Mutations in a minibinder against a bacterial iron-sulfur protein

The binder covered a surface of a bacterial iron-sulfur protein made up of a cysteine-containing loop, its neighbouring loops, and helices bearing exposed aliphatic and aromatic side chains. All structures and binding effects were predicted by computation, and none was measured experimentally.

Target sequence: MKKVYARPAYCMNCHLCEVNCIVAHSRSRDLFRAYKRENLRGTARVIVEERLPLSVAVQCRHCDDPRCVAGCISGAMVKDSETGIVYCQEDKCVGCWTCVAGCPYGAIRPGEKNGRPVPLKCDLCREAGEPACVAGCPNRALVFEERRAGA

Starting binder, 85 residues: PNSPYERANIPFLERSKGDREAMRNWLRRMLRYARALIRVGLYRLADKMIIFMRRLLEIAERQGETEMAEIVRDYLNEMIRLRNQ

Folding the sequences together gives this model.
């Protein structure tokens, strides 16, 4: 499957990927309108972490054997057998945050949608066809490509 | 390179010399986002973008990229003006 891969040597620590991710997951697809109508808080699903001498964009790796799926008590977290995308069936989420605590990469954050708990996790922008973080990266520090399993 | 980000910024500056309009479009997006982030109170993220712009300007000047530095400086100055309102 195609995944987003970070290339830390090319990351300029500009944080555009975070903002592009917020915009891509908003209803209006406009940051200013999302502020006025969508309570724009804590919604980025990719986070740039400064780990000198580099910066690293951290997001879900859609693991082959995902600990977040194995640990999900309600069965809300699933790996799609066709696409390989790990995603949350939000209507089944009970807000235990086991997935947040259990991700070895720290790629999942607790969130809320319409008063209900939802994990904030990269979904490869599955409805849009291309990840907004990749499309908006000015220096190709994020790439969307297929690699061998375990690469 | 004297900065951890210099190795990333130099290829970006070289590519931007070949496509100034793409760089200007990217900078317009940076400014639009910074303006919105400041208005919504997400100052931490807006400040990280400003810090990046300062670093990019510094590197462009050190590399003798005068035209790129002038473009970056114009956008950086506007971001700083908005932040200090």
């Amino acid at each position: 499957m195609k995944k987003v891969y970070a290339r830390p040597a090319y990351c300029m620590n500009c944080h555009l990927c975070e903002v592009n991710c917020i915009v891509a997951h908003s209803r209006s697809r406009d940051l200013f309108r999302a502020y006025k109508r969508e309570n724009l808080r804590g919604t980025a699903r990719v986070i740039v972490e400064e780990r000198l001498p580099l910066s690293v964009a951290v997001q879900c790796r859609h693991c082959d054997d995902p600990r977040c799926v194995a640990g999900c008590i309600s069965g809300a977290m699933v790996k799609d057998s066709e696409t390989g995308i790990v995603y949350c069936q939000e209507d089944k989420c009970v807000g235990c945050w086991t997935c947040v605590a259990g991700c070895p990469y720290g790629a999942i954050r607790p969130g809320e949608k319409n008063g209900r708990p939802v994990p904030l996790k990269c979904d490869l922008c599955r409805e849009a066809g291309e990840p907004a973080c990749v499309a908006g990266c000015p220096n190709r520090a994020l790439v969307f490509e297929e690699r061998r399993a375990g690469a | 390179p004297n900065s951890p980000y210099e190795r990333a910024n130099i290829p970006f500056l070289e590519r931007s010399k070949g496509d100034r309009e793409a760089m200007r479009n990217w900078l317009r997006r940076m400014l639009r986002y910074a303006r919105a982030l400041i208005r919504v109170g997400l100052y931490r993220l807006a400040d990280k973008m400003i810090i990046f712009m300062r670093r990019l300007l510094e590197i462009a000047e050190r590399q003798g990229e005068t035209e790129m530095a002038e473009i970056v400086r114009d956008y950086l100055n506007e971001m700083i003006r908005l932040r200090n309102q």

Binder helix 1 laid Y5, A8 and F12 across a patch including target Y10, M12 and N139. Helix 2 set Y33 against target L16, V19 and V23 and continued toward L31, F32 and Y35, while helix 3 met the target around H15. Each mutant was made from, and compared with, the best design so far.

R55W, in helix 3, ranked worse than the starting design. The arginine had only grazed target N13, and the tryptophan found no stable partner. The binder shifted, and its A8 and N9 lost their packing against target Y10 and M12, so the cost may have been indirect.

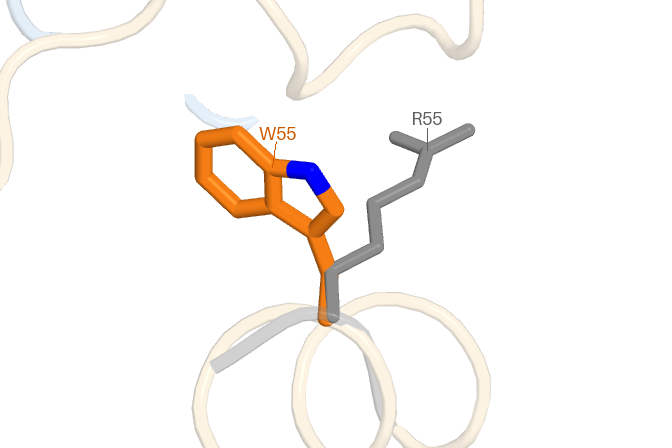
R55W is shown with the old binder laid onto the new pose, the old side chain gray and the new one orange; target residues, blue in close-ups, are too distant to appear here. Throughout, dashed lines are the polar contacts of just the one model drawn; the text goes by what most predictions agree on, which may be fewer bonds.

A8I+R39V was predicted to diminish binding greatly. Binder A8 had touched target Y10 and made a backbone hydrogen bond to N139; isoleucine spread onto C11 and M12 but lost that bond, and the pose moved. In helix 2, valine kept the arginine's contact with target F32. Crowding at position 8 was a plausible cause, though the mutations were not separated.

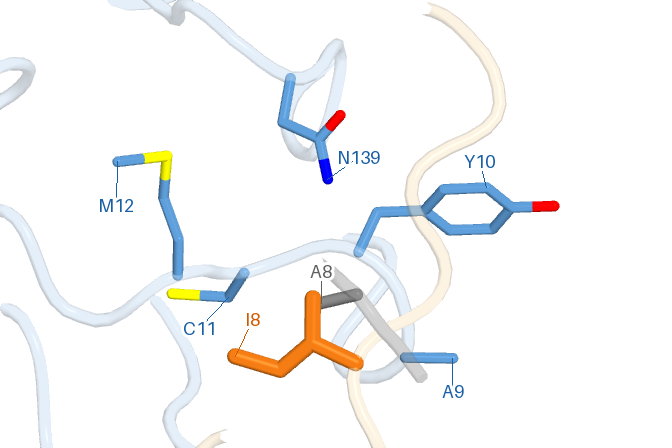
A8I is shown with target A9, Y10, C11, M12 and N139.

L42D, in the loop between helices 2 and 3, improved predicted binding and was carried forward. The leucine had made no lasting target contact, whereas aspartate hydrogen-bonded to target Y35 and lay against Y35 and R41. The backbone of binder G41 also gained a hydrogen bond to target R41. A small carboxylate probably suited this edge, which offered a hydroxyl and a positive charge.

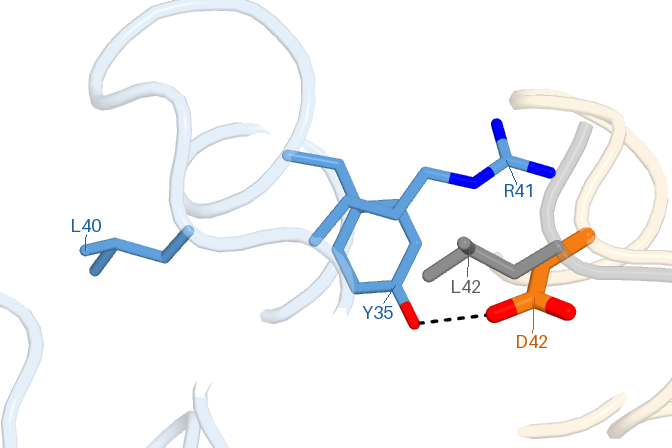
L42D is shown with target Y35, L40 and R41.

With Y5R+Y33R, computed binding went down sharply. Binder position 5 lost its hold on target N13, L52 and P53. Arginine at position 33 kept the hydrogen bond to target N20 and contact with V19 and V23, but gave up L16 and L31. A flexible, charged side chain may have covered those leucines less well than a ring.

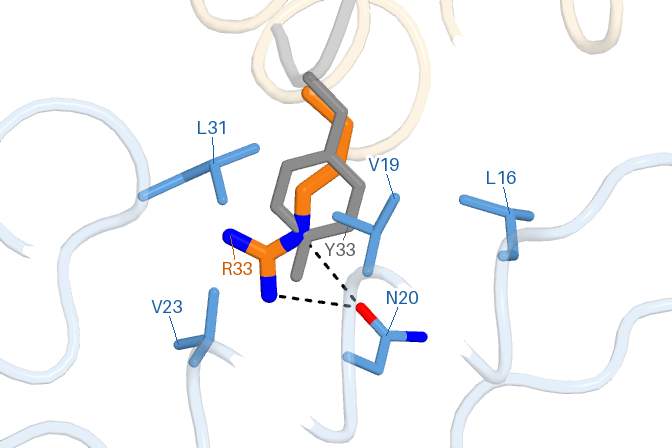
Y33R is shown with target L16, V19, N20, V23 and L31.

N9T+A36T was predicted to boost binding, and both mutations joined L42D in the best design so far. The threonines kept their predecessors' partners: target M12 for position 9 in helix 1, and target L31 and F32 for position 36 in helix 2. Binder Y5 regained a hydrogen bond to target S55 that had been lost with L42D. The local contacts did not explain the gain.

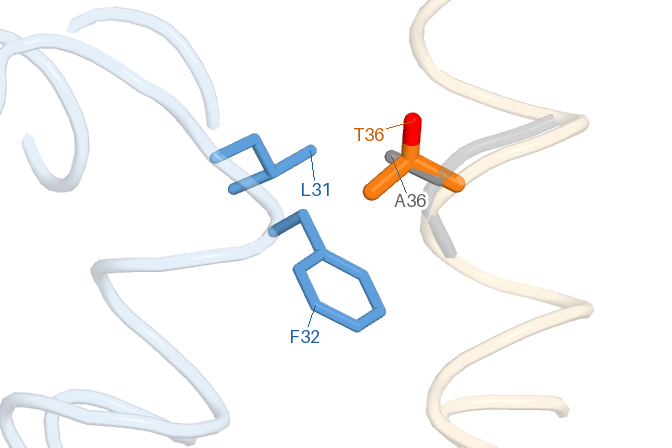
A36T is shown with target L31 and F32.

K48R, in helix 3, left predicted binding essentially unchanged and was not kept. Arginine still rested on target H15 but lacked the lysine's salt bridge to E50. Binder Y5 picked up hydrogen bonds to target N13 and E50, which may have compensated.

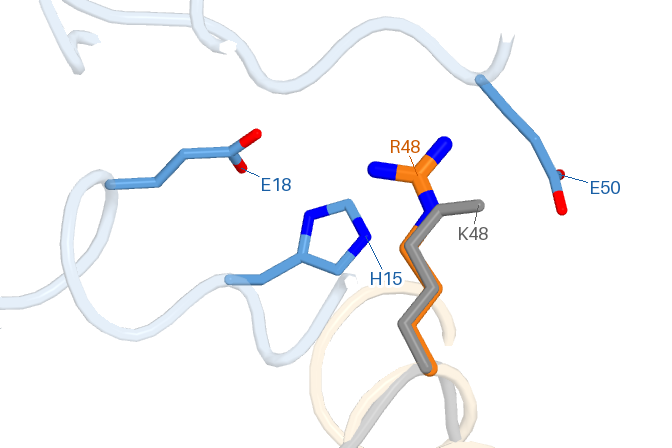
K48R is shown with target H15, E18 and E50.

I10L+T36A ranked about level with the best design so far and was not adopted. Neither residue at position 10 in helix 1 engaged the target steadily, and alanine at 36 touched target L31 and F32 as threonine had. This reversion hinted that the earlier gain owed more to N9T, although that mutation was never tested alone.

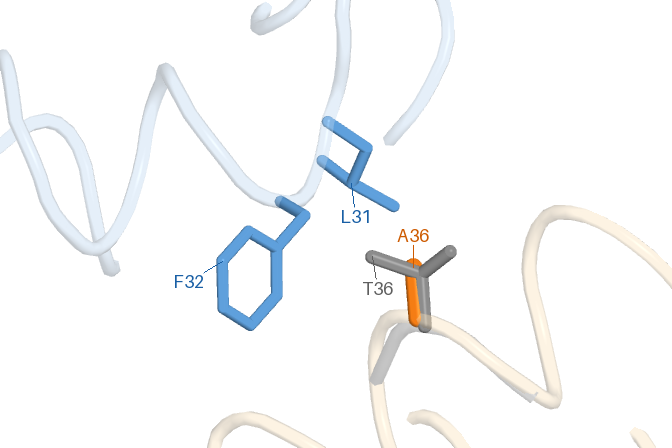
T36A is shown with target L31 and F32.

F12Y made little difference to computed binding and was set aside. The new ring in helix 1 occupied the same site against target M12, P138 and N139 and added a backbone hydrogen bond to N139, while binder K48 lost its salt bridge. The site appeared to accept either aromatic residue.

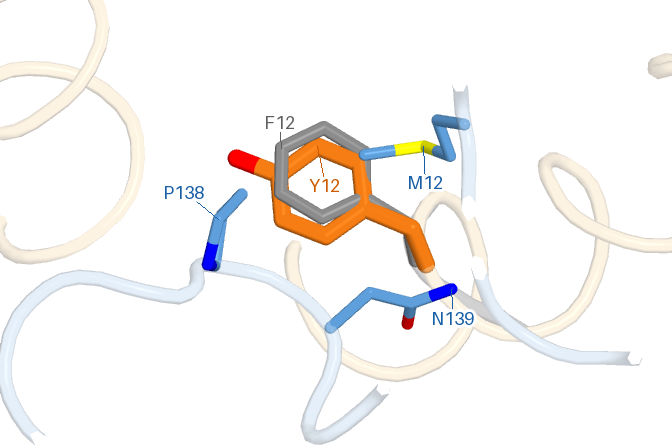
F12Y is shown with target M12, P138 and N139.

T36Y+M49W ranked far worse. Tyrosine still met target L31 and F32, and tryptophan in helix 3 kept the methionine's contacts with target L16 and V19 while hydrogen-bonding to the C14 backbone. However, binder V40 lost its contacts with target Y35, K36 and R41. One or both larger rings may have kept the end of helix 2 from seating.

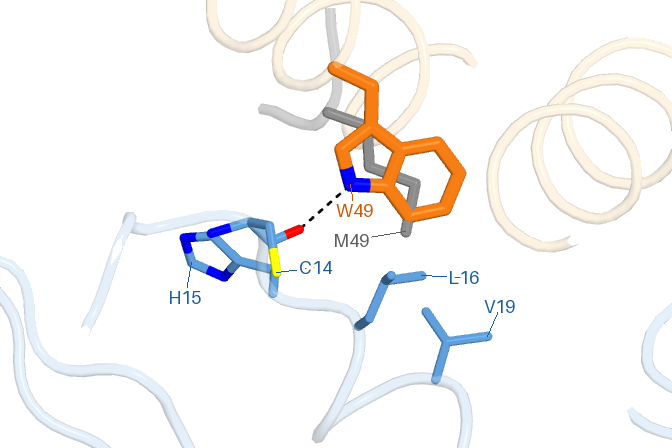
M49W is shown with target C14, H15, L16 and V19.

Y5N+L37D greatly reduced predicted binding. Asparagine bonded to the target backbone at C11 and M12 but abandoned the stretch from L52 to S55 that tyrosine had covered. In helix 2, aspartate traded the leucine's packing against target L31 and Y35 for a salt bridge to R41, which lost its bonds to the backbone of binder V40 and G41. The new polar links apparently did not repay these losses.

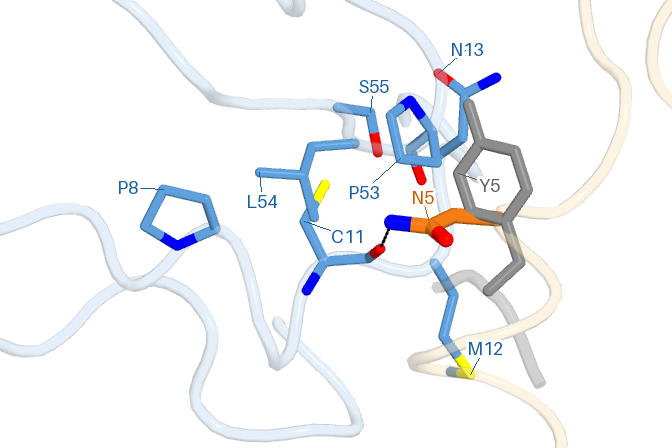
Y5N is shown with target C11, M12, N13, P53, L54 and S55.

Y5R alone left computed binding about the same, and tyrosine was retained. Arginine covered less of the target but kept contact with M12 and N13 and the hydrogen bond to S55. This pointed to Y33R as the likelier liability in Y5R+Y33R, although that mutant had a different parent and its R5 had lost steady contact.

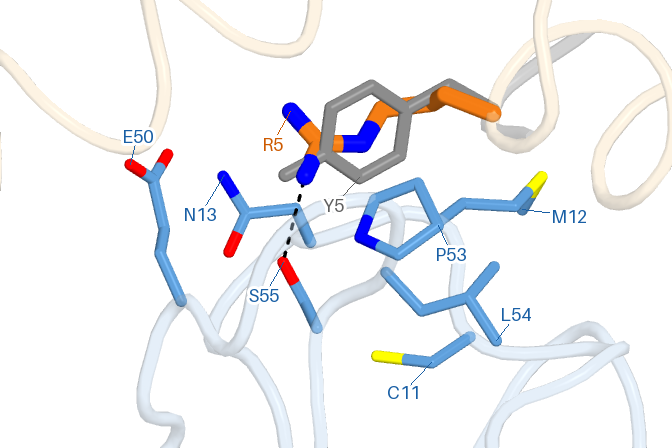
Y5R is shown with target M12, N13, E50, P53 and S55.

R15P+K48Q was predicted to bind far worse. Proline removed the hydrogen bond from binder position 15 to target N139, and glutamine stayed on target H15 without the E50 salt bridge. Other mutants had lost that bridge at no evident cost, so proline, which can also distort a helix, was the more probable cause.

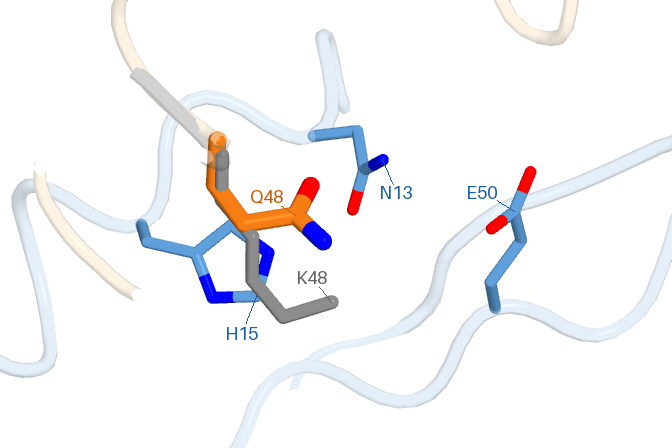
K48Q is shown with target N13, H15 and E50.

For A8P+T36L, computed binding fell steeply. Proline merely brushed target A9 and lost the alanine's links to Y10 and N139, while leucine kept target L31 but not F32. Binder Y5 also loosened its hold. Distortion of helix 1, extra bulk in helix 2, or both could have been responsible.

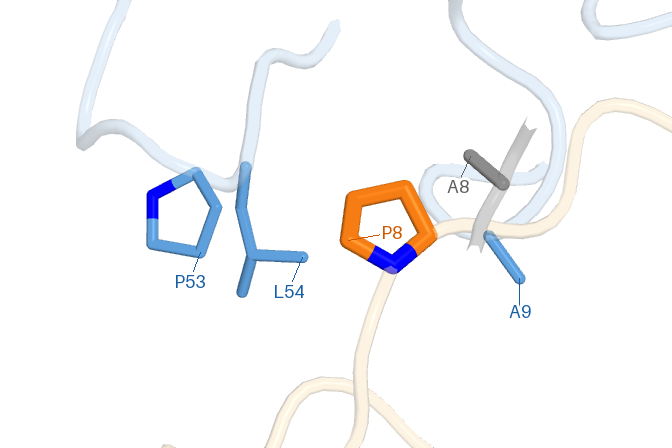
A8P is shown with target A9, P53 and L54, with the old binder laid onto the new pose.

M49F ranked about the same and was not carried forward. Phenylalanine kept target L16 and V19 and added H15, but nearby binder L45 lost contact with H15 and V19. The ring seemed to redistribute the packing along helix 3 without adding to it.

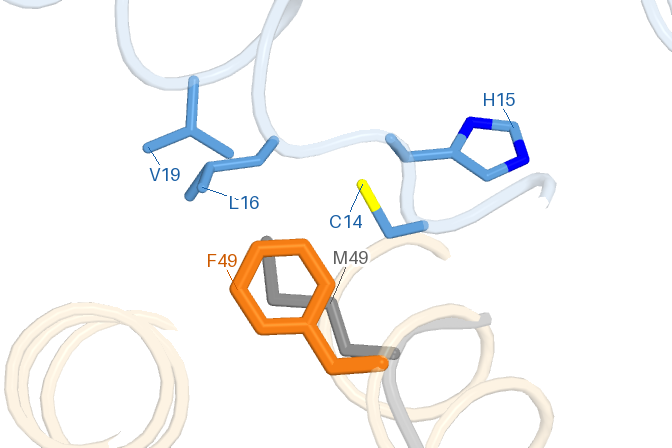
M49F is shown with target C14, H15, L16 and V19.

With G41N+L45Y, predicted binding was practically unchanged, and neither mutation was kept. Asparagine preserved the loop's backbone hydrogen bond to target R41. Tyrosine in helix 3 retained the leucine's contacts with target H15 and V19 and hydrogen-bonded to E18, while binder D42 gained a salt bridge to target R41. These polar additions may have done little more than replace bonds to water.

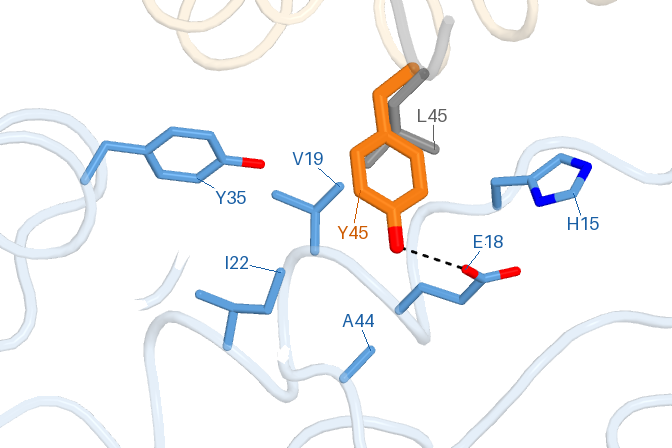
L45Y is shown with target H15, E18, V19, I22 and Y35.

A8L+F12L was predicted to diminish binding substantially. Leucine at position 8 kept the links to target Y10 and N139 and reached A9, but leucine at 12 only skimmed target M12, P138 and N139, where the ring had packed. Lost aromatic coverage was a reasonable explanation, though bulk at position 8 may have contributed.

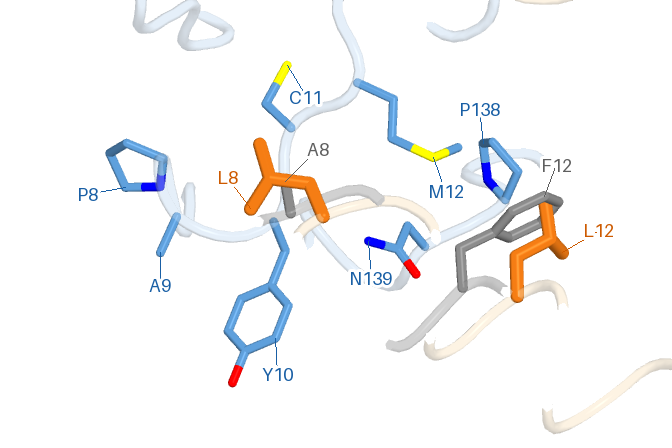
A8L+F12L is shown with target A9, Y10, M12, P138 and N139.

Y5F+D42N ranked much worse. Lacking the hydroxyl, binder position 5 lost its hydrogen bond to target S55 and touched only N13. Asparagine at 42 kept the hydrogen bond to target Y35 but lost the packing against it, along with the negative charge near target R41. Either small chemical change could have mattered.

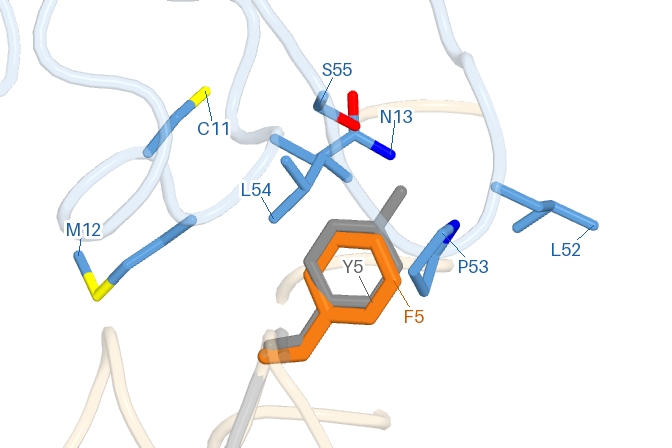
Y5F is shown with target M12, N13, L52, P53, L54 and S55.

The best design overall carried N9T+A36T+L42D. It ranked far better than the starting design, and its interface was predicted with confidence.

Final binder: PNSPYERATIPFLERSKGDREAMRNWLRRMLRYARTLIRVGDYRLADKMIIFMRRLLEIAERQGETEMAEIVRDYLNEMIRLRNQ

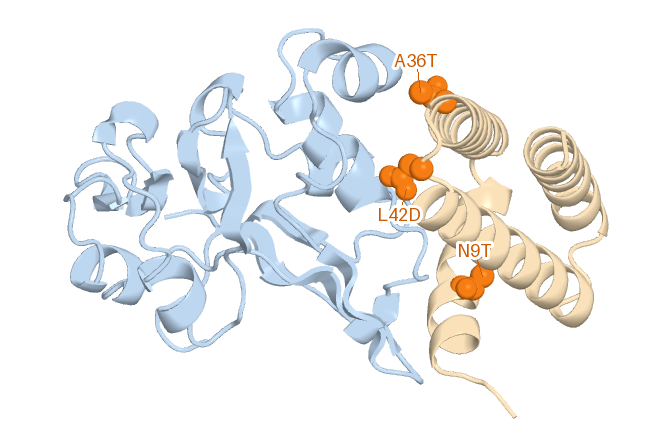
The whole final complex is shown with the target pale blue, the binder pale orange and the side chains that differ from the start as orange spheres.

In helix 1, the predictions favored a long hydrogen-bonding residue at position 5, tyrosine or arginine, able to reach target M12 and S55. They also favored alanine at 8, threonine at 9, an aromatic ring at 12 over target M12 and P138, and arginine at 15 beside target N139. In helix 2, the preferred design used Y33 and L37 to cover the target's hydrophobic helices, with a small residue at 36. The clearest single predicted gain came from aspartate at loop position 42, next to target Y35 and R41.

Helix 3 was more permissive, accepting tyrosine at 45, arginine at 48 or phenylalanine at 49 without predicted benefit, though tryptophan at 55 was disfavored. The predictions also argued against proline in helix 1, bulky residues at 8 and 36, loss of the ring at 12, and charges at 33 or 37, although these cautions rested on paired mutations whose separate effects remained uncertain.